Student: The target is the flagellar protein FliT from Neiella: MATHQPDANELLDTITERLDNAFAALEQATDGEGIAQEVAQINGQTQLLDGLARRLCADLTAQNQVQIEPLLRKISAMTERAIKQAECQKETAKQGILALRQTTTGVNAYQQIKKVR

The starting antibody Fv, numbered sequentially along each chain, is: VH: QVQLVQSGGEVKKPGASVKVSCKASGYTSTNYEISWVRQAPGQGLEWMGWITSNDGITKYAQKVQGRVSMTIDTHTSTANMELRSLRSDDTAVYYCAKSNSGNLLAFRDGGLVVWGQGTTVTVSS VL: DVVMTQSPLSLPVTLGQPASISCRSSQSNVNSDGFSSFSWFQQRPGQSPRRLIYKISNRASGVPDRFSGSGSGTDFTLKISRVEAEDVGVYYCMQNYFGTITFGGGTKVEIK

Backbone model:
Amino acid sequence: MATHQPDANELLDTITERLDNAFAALEQATDGEGIAQEVAQINGQTQLLDGLARRLCADLTAQNQVQIEPLLRKISAMTERAIKQAECQKETAKQGILALRQTTTGVNAYQQIKKVR
Amino acid sequence: QVQLVQSGGEVKKPGASVKVSCKASGYTSTNYEISWVRQAPGQGLEWMGWITSNDGITKYAQKVQGRVSMTIDTHTSTANMELRSLRSDDTAVYYCAKSNSGNLLAFRDGGLVVWGQGTTVTVSS
Amino acid sequence: DVVMTQSPLSLPVTLGQPASISCRSSQSNVNSDGFSSFSWFQQRPGQSPRRLIYKISNRASGVPDRFSGSGSGTDFTLKISRVEAEDVGVYYCMQNYFGTITFGGGTKVEIK
């Protein structure tokens, strides 16, 4: 009686690791390209979570409910966590862009003053 | 302002098959879910199954499992439902209904946001 | 196997008066896990169904504010504060539980 439980667990573990790595890399990112790359990774892994959830929902029966429902609950929790983390990182990146604009505007104004001389 | 336009009504004999199509028109996303729901004359709504556009993942209601196939052609934005080995109690109006998205949040809000006009299938000897 | 039980089956009402429809699910709607939801649909005579309420109490786009939904767990209610002529039709509750969709048997609302 073969099931897809081991494959689903392995895929979920892989997605979790990729999300954790992306969040860690995002904390270390110092430029917009690095931030965008890690946000794209988070979005991609979230889409894989959605696909896995749908496959598990499609496979759900009264007989396998005890095995599948905990996986679906873990996927739901991880999806919610990823969404919240992505929103936090979007706000951080938005604030960094605004701060960069302020610094660039200040530097440009300072350079123009020097040139007038 | 998505609209779902279904194929025309059909009269079939017991043992035959029927294919009902459902074309989405207007602006649509590429990731969505189509559910099929039927309604026998004078009766309530009965869910038959759903299919996702991205991966073609299906779930069929137990009553029709083994007799139904659902597909989506994403190039034409057309969903098809085929019901085989027809019986007189398959006489019904068949509806397609679309979610806003095929993602996890679509399950949370229950889907079935936009409905087609219905296709009458009559199975009689 | 989820069973959705609606009451009443038939609801004659006077124009301008309130109407209330109940739905009971054999399966608790535990929305904290994200894979269960509860909705209400309206089907006017000769028309396709349309969604009225989603996630228990949220009105769908274009639905008048005289419609409201409430409930939790296994017991849910749809209310129409003042019935109008266009509210005639059959009302269905629906639960999506881990991808399995189940409709109630329907409640026919009529003007007496």

Tutor: All structures and binding outcomes here are computed predictions, not measurements.

Student: With H: and L: marking the antibody's heavy and light chains, and target residues left unprefixed, what does L:F98R in CDR-L3 do?

Tutor: Predicted binding is essentially unchanged, so the start remains the running best. Arginine lies against L60, E69 and L72 as phenylalanine did, and adds a salt bridge to E69. Elsewhere, H:R108 pairs with E80 and L:F35 leaves C57. The new charge pairs bring no evident net benefit.

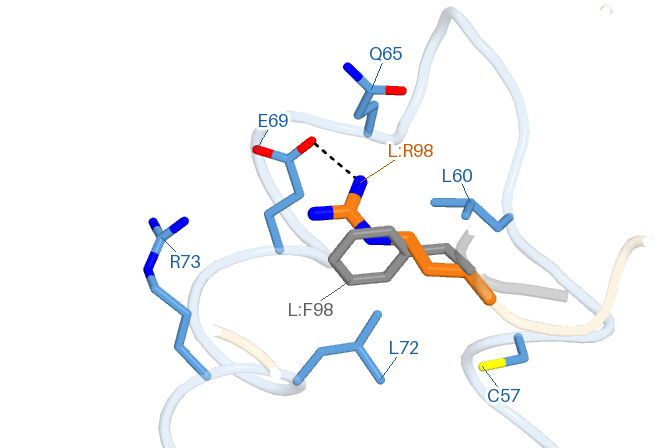
L:F98R is shown with L60, E69 and L72, the old side chain in gray, the new in orange and target residues in blue. Dashes in these pictures mark polar contacts in a single prediction; the description keeps to bonds found in a majority of the models.

Student: What about H:I57D/H:N103R/L:F35Y, in CDR-H2, CDR-H3 and CDR-L1?

Tutor: Predicted affinity decreases sharply. H:I57 rested against R54 and R55, H:N103 grazed D50 and R54, and L:F35 covered A53, C57, L72 and S76. The variant cannot be placed reliably. Making those packing residues more polar may hurt, but no single replacement can be blamed.

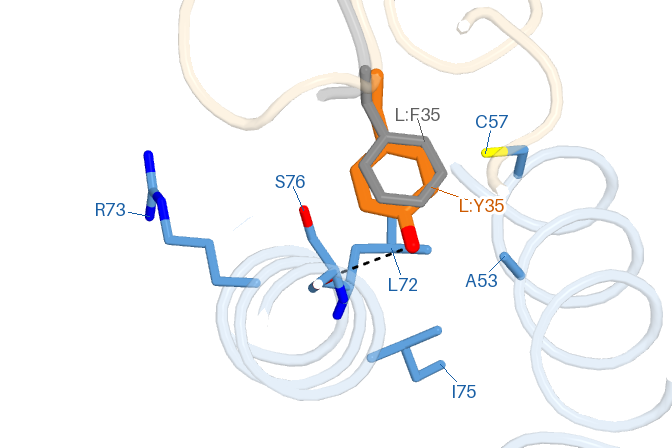
L:F35Y appears among A53, C57, L72 and S76.

Student: And H:L105F/H:A106F/L:F98Y, in CDR-H3 and CDR-L3?

Tutor: Predicted binding is improved, and this becomes the running best. H:L105 had no stable contact, whereas H:F105 lies against D50 and A53 on a target helix and makes a backbone hydrogen bond to D50. H:F106, like the alanine before it, has no lasting contact, and L:Y98 retains L60, E69 and L72. The broader side chain of H:F105 plausibly helps, though the replacements came together.

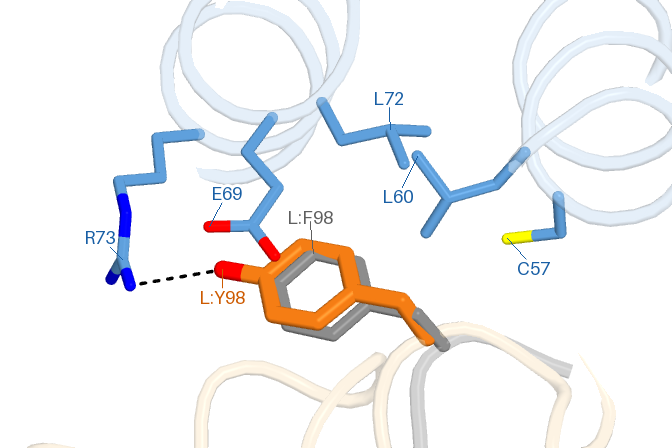
L:F98Y is drawn beside L60, E69, L72 and R73.

Student: On that background, how does H:L104F/H:R108L/L:G99A fare, in the same loops?

Tutor: It is predicted to be severely damaging and is dropped. Previously H:L104 leaned on I83, H:R108 brushed S76 and T79, and L:G99 had no consistent contact. No dependable pose emerges, so added bulk, lost charge and reduced loop flexibility all remain possible causes.

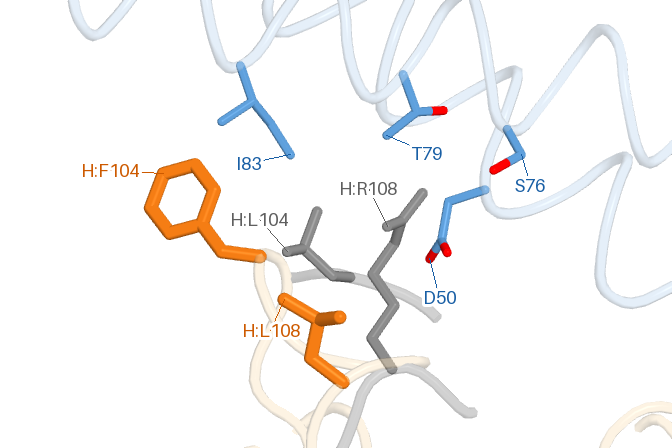
H:L104F/H:R108L is overlaid on the earlier pose near D50, S76, T79 and I83.

Student: What happens with H:F105V/L:F35W/L:Y98H?

Tutor: Predicted affinity decreases. The smaller H:V105 gives up D50 and A53, and L:H98 keeps L60 and E69 but loses L72. L:W35 trades C57 for I75 and hydrogen-bonds to the L72 backbone. H:L104 also reaches D50, and H:R108 hydrogen-bonds to S76. These gains apparently fail to offset the lost aromatic packing.

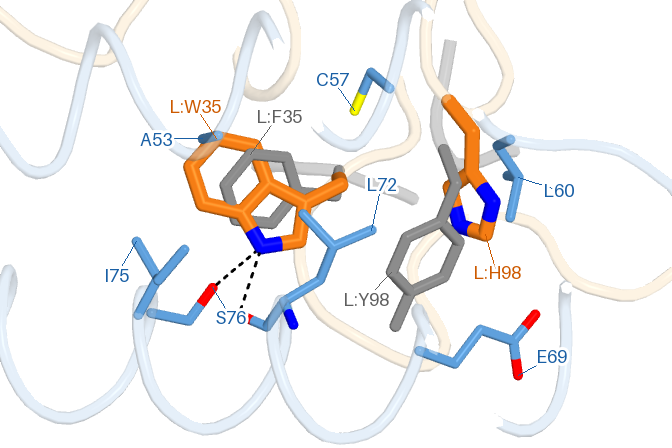
L:F35W/L:Y98H is shown with A53, L60, E69, L72 and I75.

Student: What does H:R108I do alone?

Tutor: It reduces predicted binding. Arginine's light touch on S76 and T79 disappears, and neighbouring H:F107 loses C57. A branched hydrophobic side chain may suit this polar patch less well than a long, charged one.

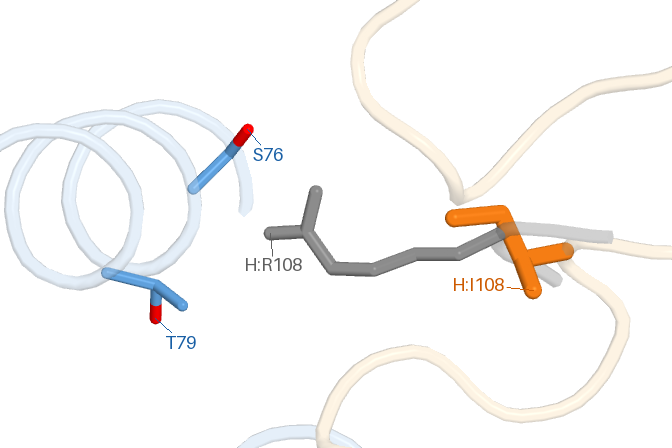
H:R108I appears with S76 and T79.

Student: And H:L104K, in the same loop?

Tutor: That replacement is predicted to be tolerated, with the running best staying as it is. Leucine's packing against I83 gives way to a glancing contact with D50. H:F106 gains a backbone hydrogen bond to D50 and settles against R54 and C57, while H:F107 leaves C57. The loop seems able to compensate.

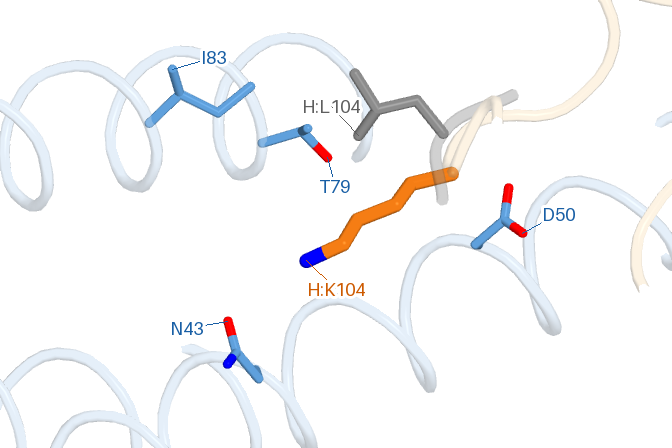
H:L104K is drawn with N43, D50, T79 and I83.

Student: How about H:R108N?

Tutor: Predicted affinity decreases. Asparagine does not maintain the faint contacts with S76 and T79, and the binder shifts, bringing H:F105 against T79. Polarity alone appears insufficient, which suggests that arginine's reach or charge matters.

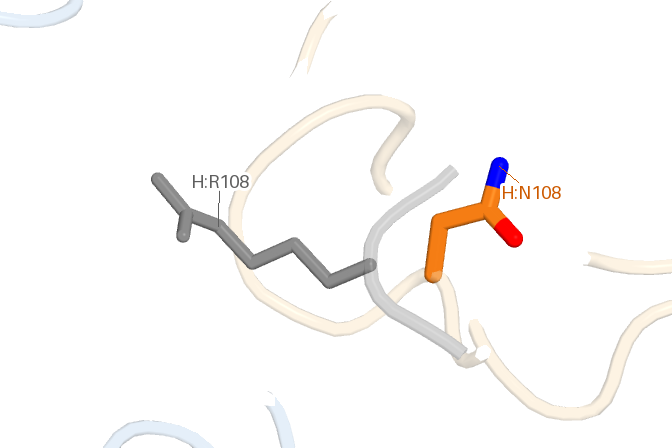
H:R108N is shown with the old binder overlaid on the new pose and no target residue near enough to draw.

Student: What follows from H:F105L/H:R108L/L:D33N, in CDR-H3 and CDR-L1?

Tutor: Predicted binding is greatly reduced. The variant removes the ring that met D50 and A53, the arginine near S76 and T79, and the charge of L:D33, which formed a salt bridge with R73 alongside a backbone hydrogen bond to S76. Each loss could contribute, but there is no trustworthy pose to inspect.

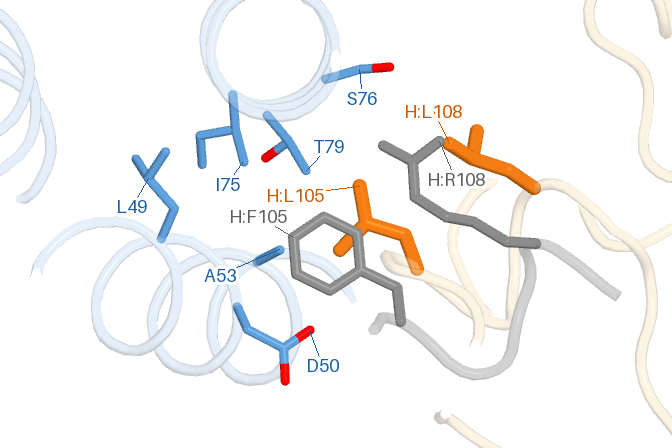
H:F105L/H:R108L is superimposed on the earlier pose beside D50, A53, S76 and T79.

Student: What about H:K59M in CDR-H2?

Tutor: This alone is predicted to be highly damaging. Lysine hydrogen-bonded to the C57 backbone and lay against A58, and with methionine the complex has no convincing arrangement. Methionine is similar in size but cannot donate that bond, so the lysine's amino group probably serves as an anchor.

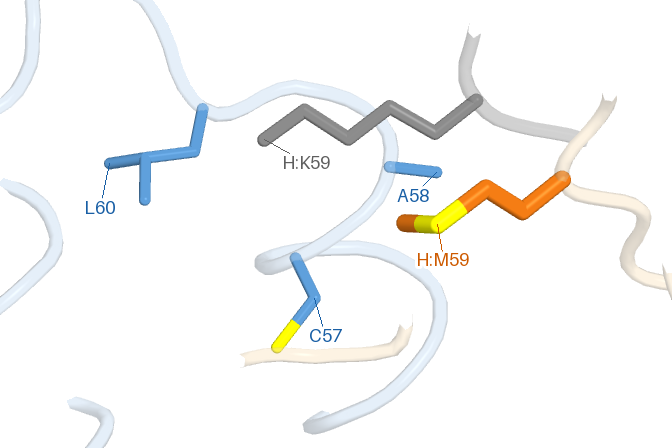
H:K59M appears beside C57, A58 and L60.

Student: And H:N54D/H:D55W/H:R108S, spanning CDR-H2 and CDR-H3?

Tutor: Predicted binding is reduced. H:N54 and H:D55 both skimmed R54. Now H:D54 has no stable contact, H:W55 rests on L48 and G51, and H:S108 loses touch with S76 and T79. Given the earlier single replacements, losing H:R108 could explain this, leaving the tryptophan's own effect unknown.

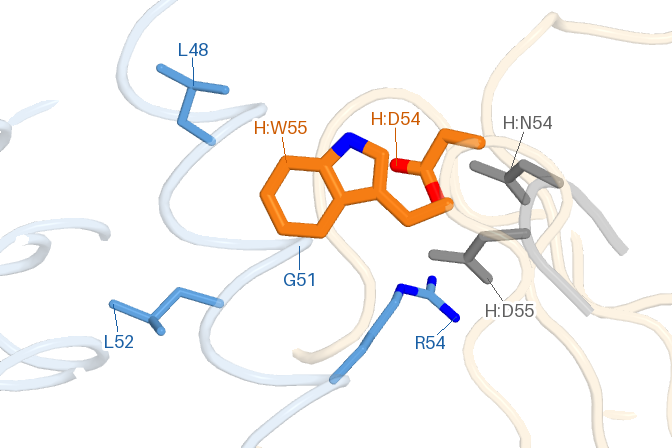
H:N54D/H:D55W is drawn with L48, G51, L52 and R54.

Student: How does L:Y97W/L:Y98T/L:G99L do in CDR-L3?

Tutor: There is a large decrease in predicted affinity. L:Y97 hydrogen-bonded to E69, L:Y98 covered L60, E69 and L72, and L:G99 made no persistent contact. The new pose is too uncertain to read, but losing one tyrosine's hydroxyl and the other's ring could undo this patch, as could restricting the loop.

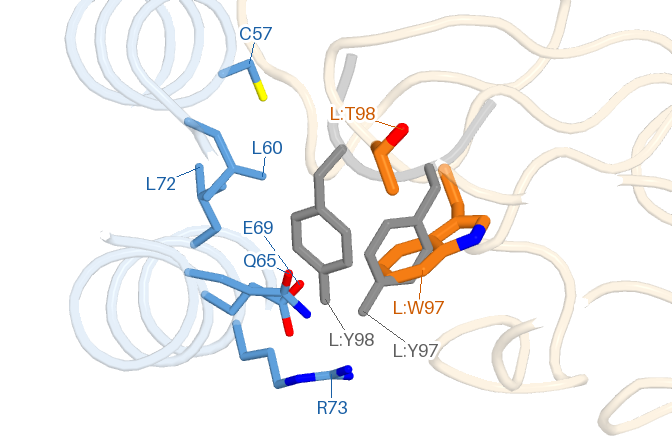
L:Y97W/L:Y98T is overlaid on the earlier pose with L60, Q65, E69 and L72.

Student: What of H:E33V/H:K59M/H:L104H, across the heavy-chain CDRs?

Tutor: Predicted binding is strongly reduced. H:E33 had a salt bridge with R54, H:K59 held the C57 backbone, and H:L104 met I83. The variant has no reliable placement. Because H:K59M caused a similar drop by itself, we learn little about the other replacements.

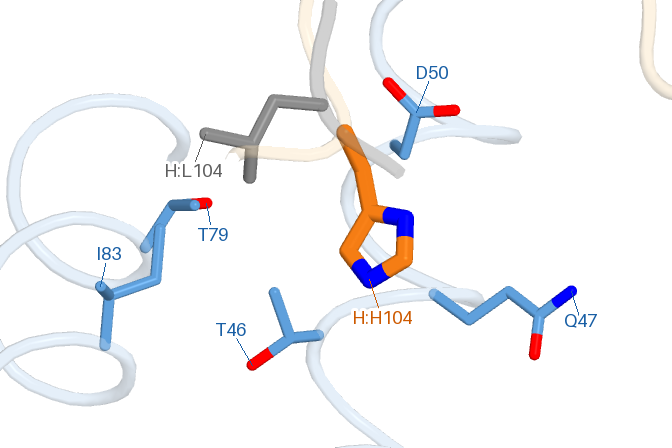
H:L104H is shown near Q47, D50, T79 and I83.

Student: What does H:D55I do?

Tutor: It is predicted to be damaging. Aspartate grazed R54, whereas isoleucine grazes G51. The binder shifts, with H:F107 losing C57 and L:F35 losing A53 and L72. A negative charge near R54 may help orient the whole Fv.

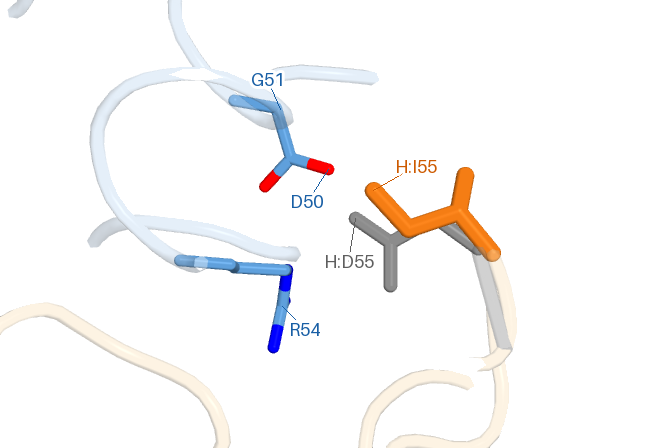
H:D55I appears with D50, G51 and R54, the old binder superimposed on the new pose.

Student: And H:L104A/H:F105L/L:D33F?

Tutor: Predicted affinity decreases, so the running best stands. H:A104 loses I83 and only brushes D50, while H:L105 lacks phenylalanine's contacts with D50 and A53. L:F33 keeps the backbone hydrogen bond to S76 but rests against R73 without a salt bridge. Less packing and lost charge pairing may both contribute.

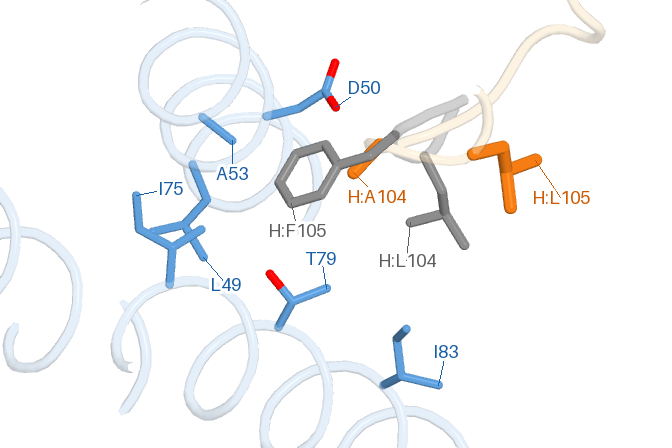
H:L104A/H:F105L is drawn with D50, A53, T79 and I83.

Student: What happens with L:N31E in CDR-L1?

Tutor: Predicted affinity increases, making this the running best. Neither asparagine nor glutamate contacts the target consistently, so direct contacts do not explain the gain. Elsewhere, H:F105 moves from A53 to T79 and I83, H:F106 gains a backbone hydrogen bond to D50, and H:F107 leaves C57. Loop rearrangement or longer-range attraction to R73 might be responsible.

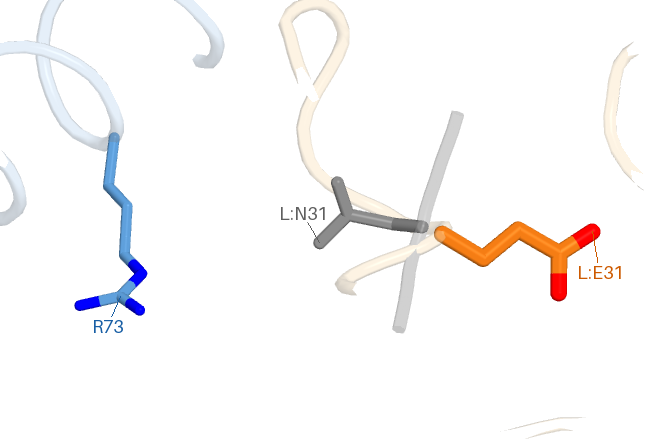
L:N31E is shown with R73.

Student: Which design is best overall?

Tutor: The one carrying H:L105F/H:A106F/L:N31E/L:F98Y. Its predicted binding is greatly improved over the start, with moderate confidence in the modelled interface. Its sequence is: VH: QVQLVQSGGEVKKPGASVKVSCKASGYTSTNYEISWVRQAPGQGLEWMGWITSNDGITKYAQKVQGRVSMTIDTHTSTANMELRSLRSDDTAVYYCAKSNSGNLFFFRDGGLVVWGQGTTVTVSS VL: DVVMTQSPLSLPVTLGQPASISCRSSQSNVESDGFSSFSWFQQRPGQSPRRLIYKISNRASGVPDRFSGSGSGTDFTLKISRVEAEDVGVYYCMQNYYGTITFGGGTKVEIK

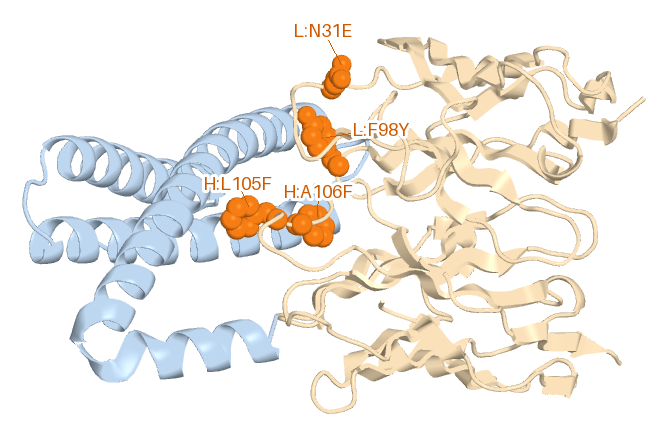
The final complex shows the target in pale blue, the binder in pale orange and side chains that differ from the start as orange spheres.

Student: So what does this target want from a binder?

Tutor: The predictions favor aromatic side chains against its helices: H:F105 on T79 and I83, H:F106 on R54 and C57, H:W50 on C57 and A58, and L:F35 on A53, L72 and S76. L:Y98 covers L60, E69 and L72 and hydrogen-bonds to R73, although arginine was tolerated at that position in the starting design.

They also favor well-placed polar groups. H:K59 hydrogen-bonds to the backbone of C57 and L60, acidic H:D55 pairs with R54 beside the packing of H:T52 and H:I57, basic H:R108 pairs with E80, and L:Y97 hydrogen-bonds to E69. L:E31 is preferred to asparagine, seemingly indirectly, while H:L104 can give way to lysine.

The clearest things to avoid, according to the predictions, are removing the amino group of H:K59, shortening and neutralizing H:R108, and making H:D55 hydrophobic. Shrinking H:F105 or L:Y98 and neutralizing L:D33 also look unfavorable, though that evidence comes only from combined replacements.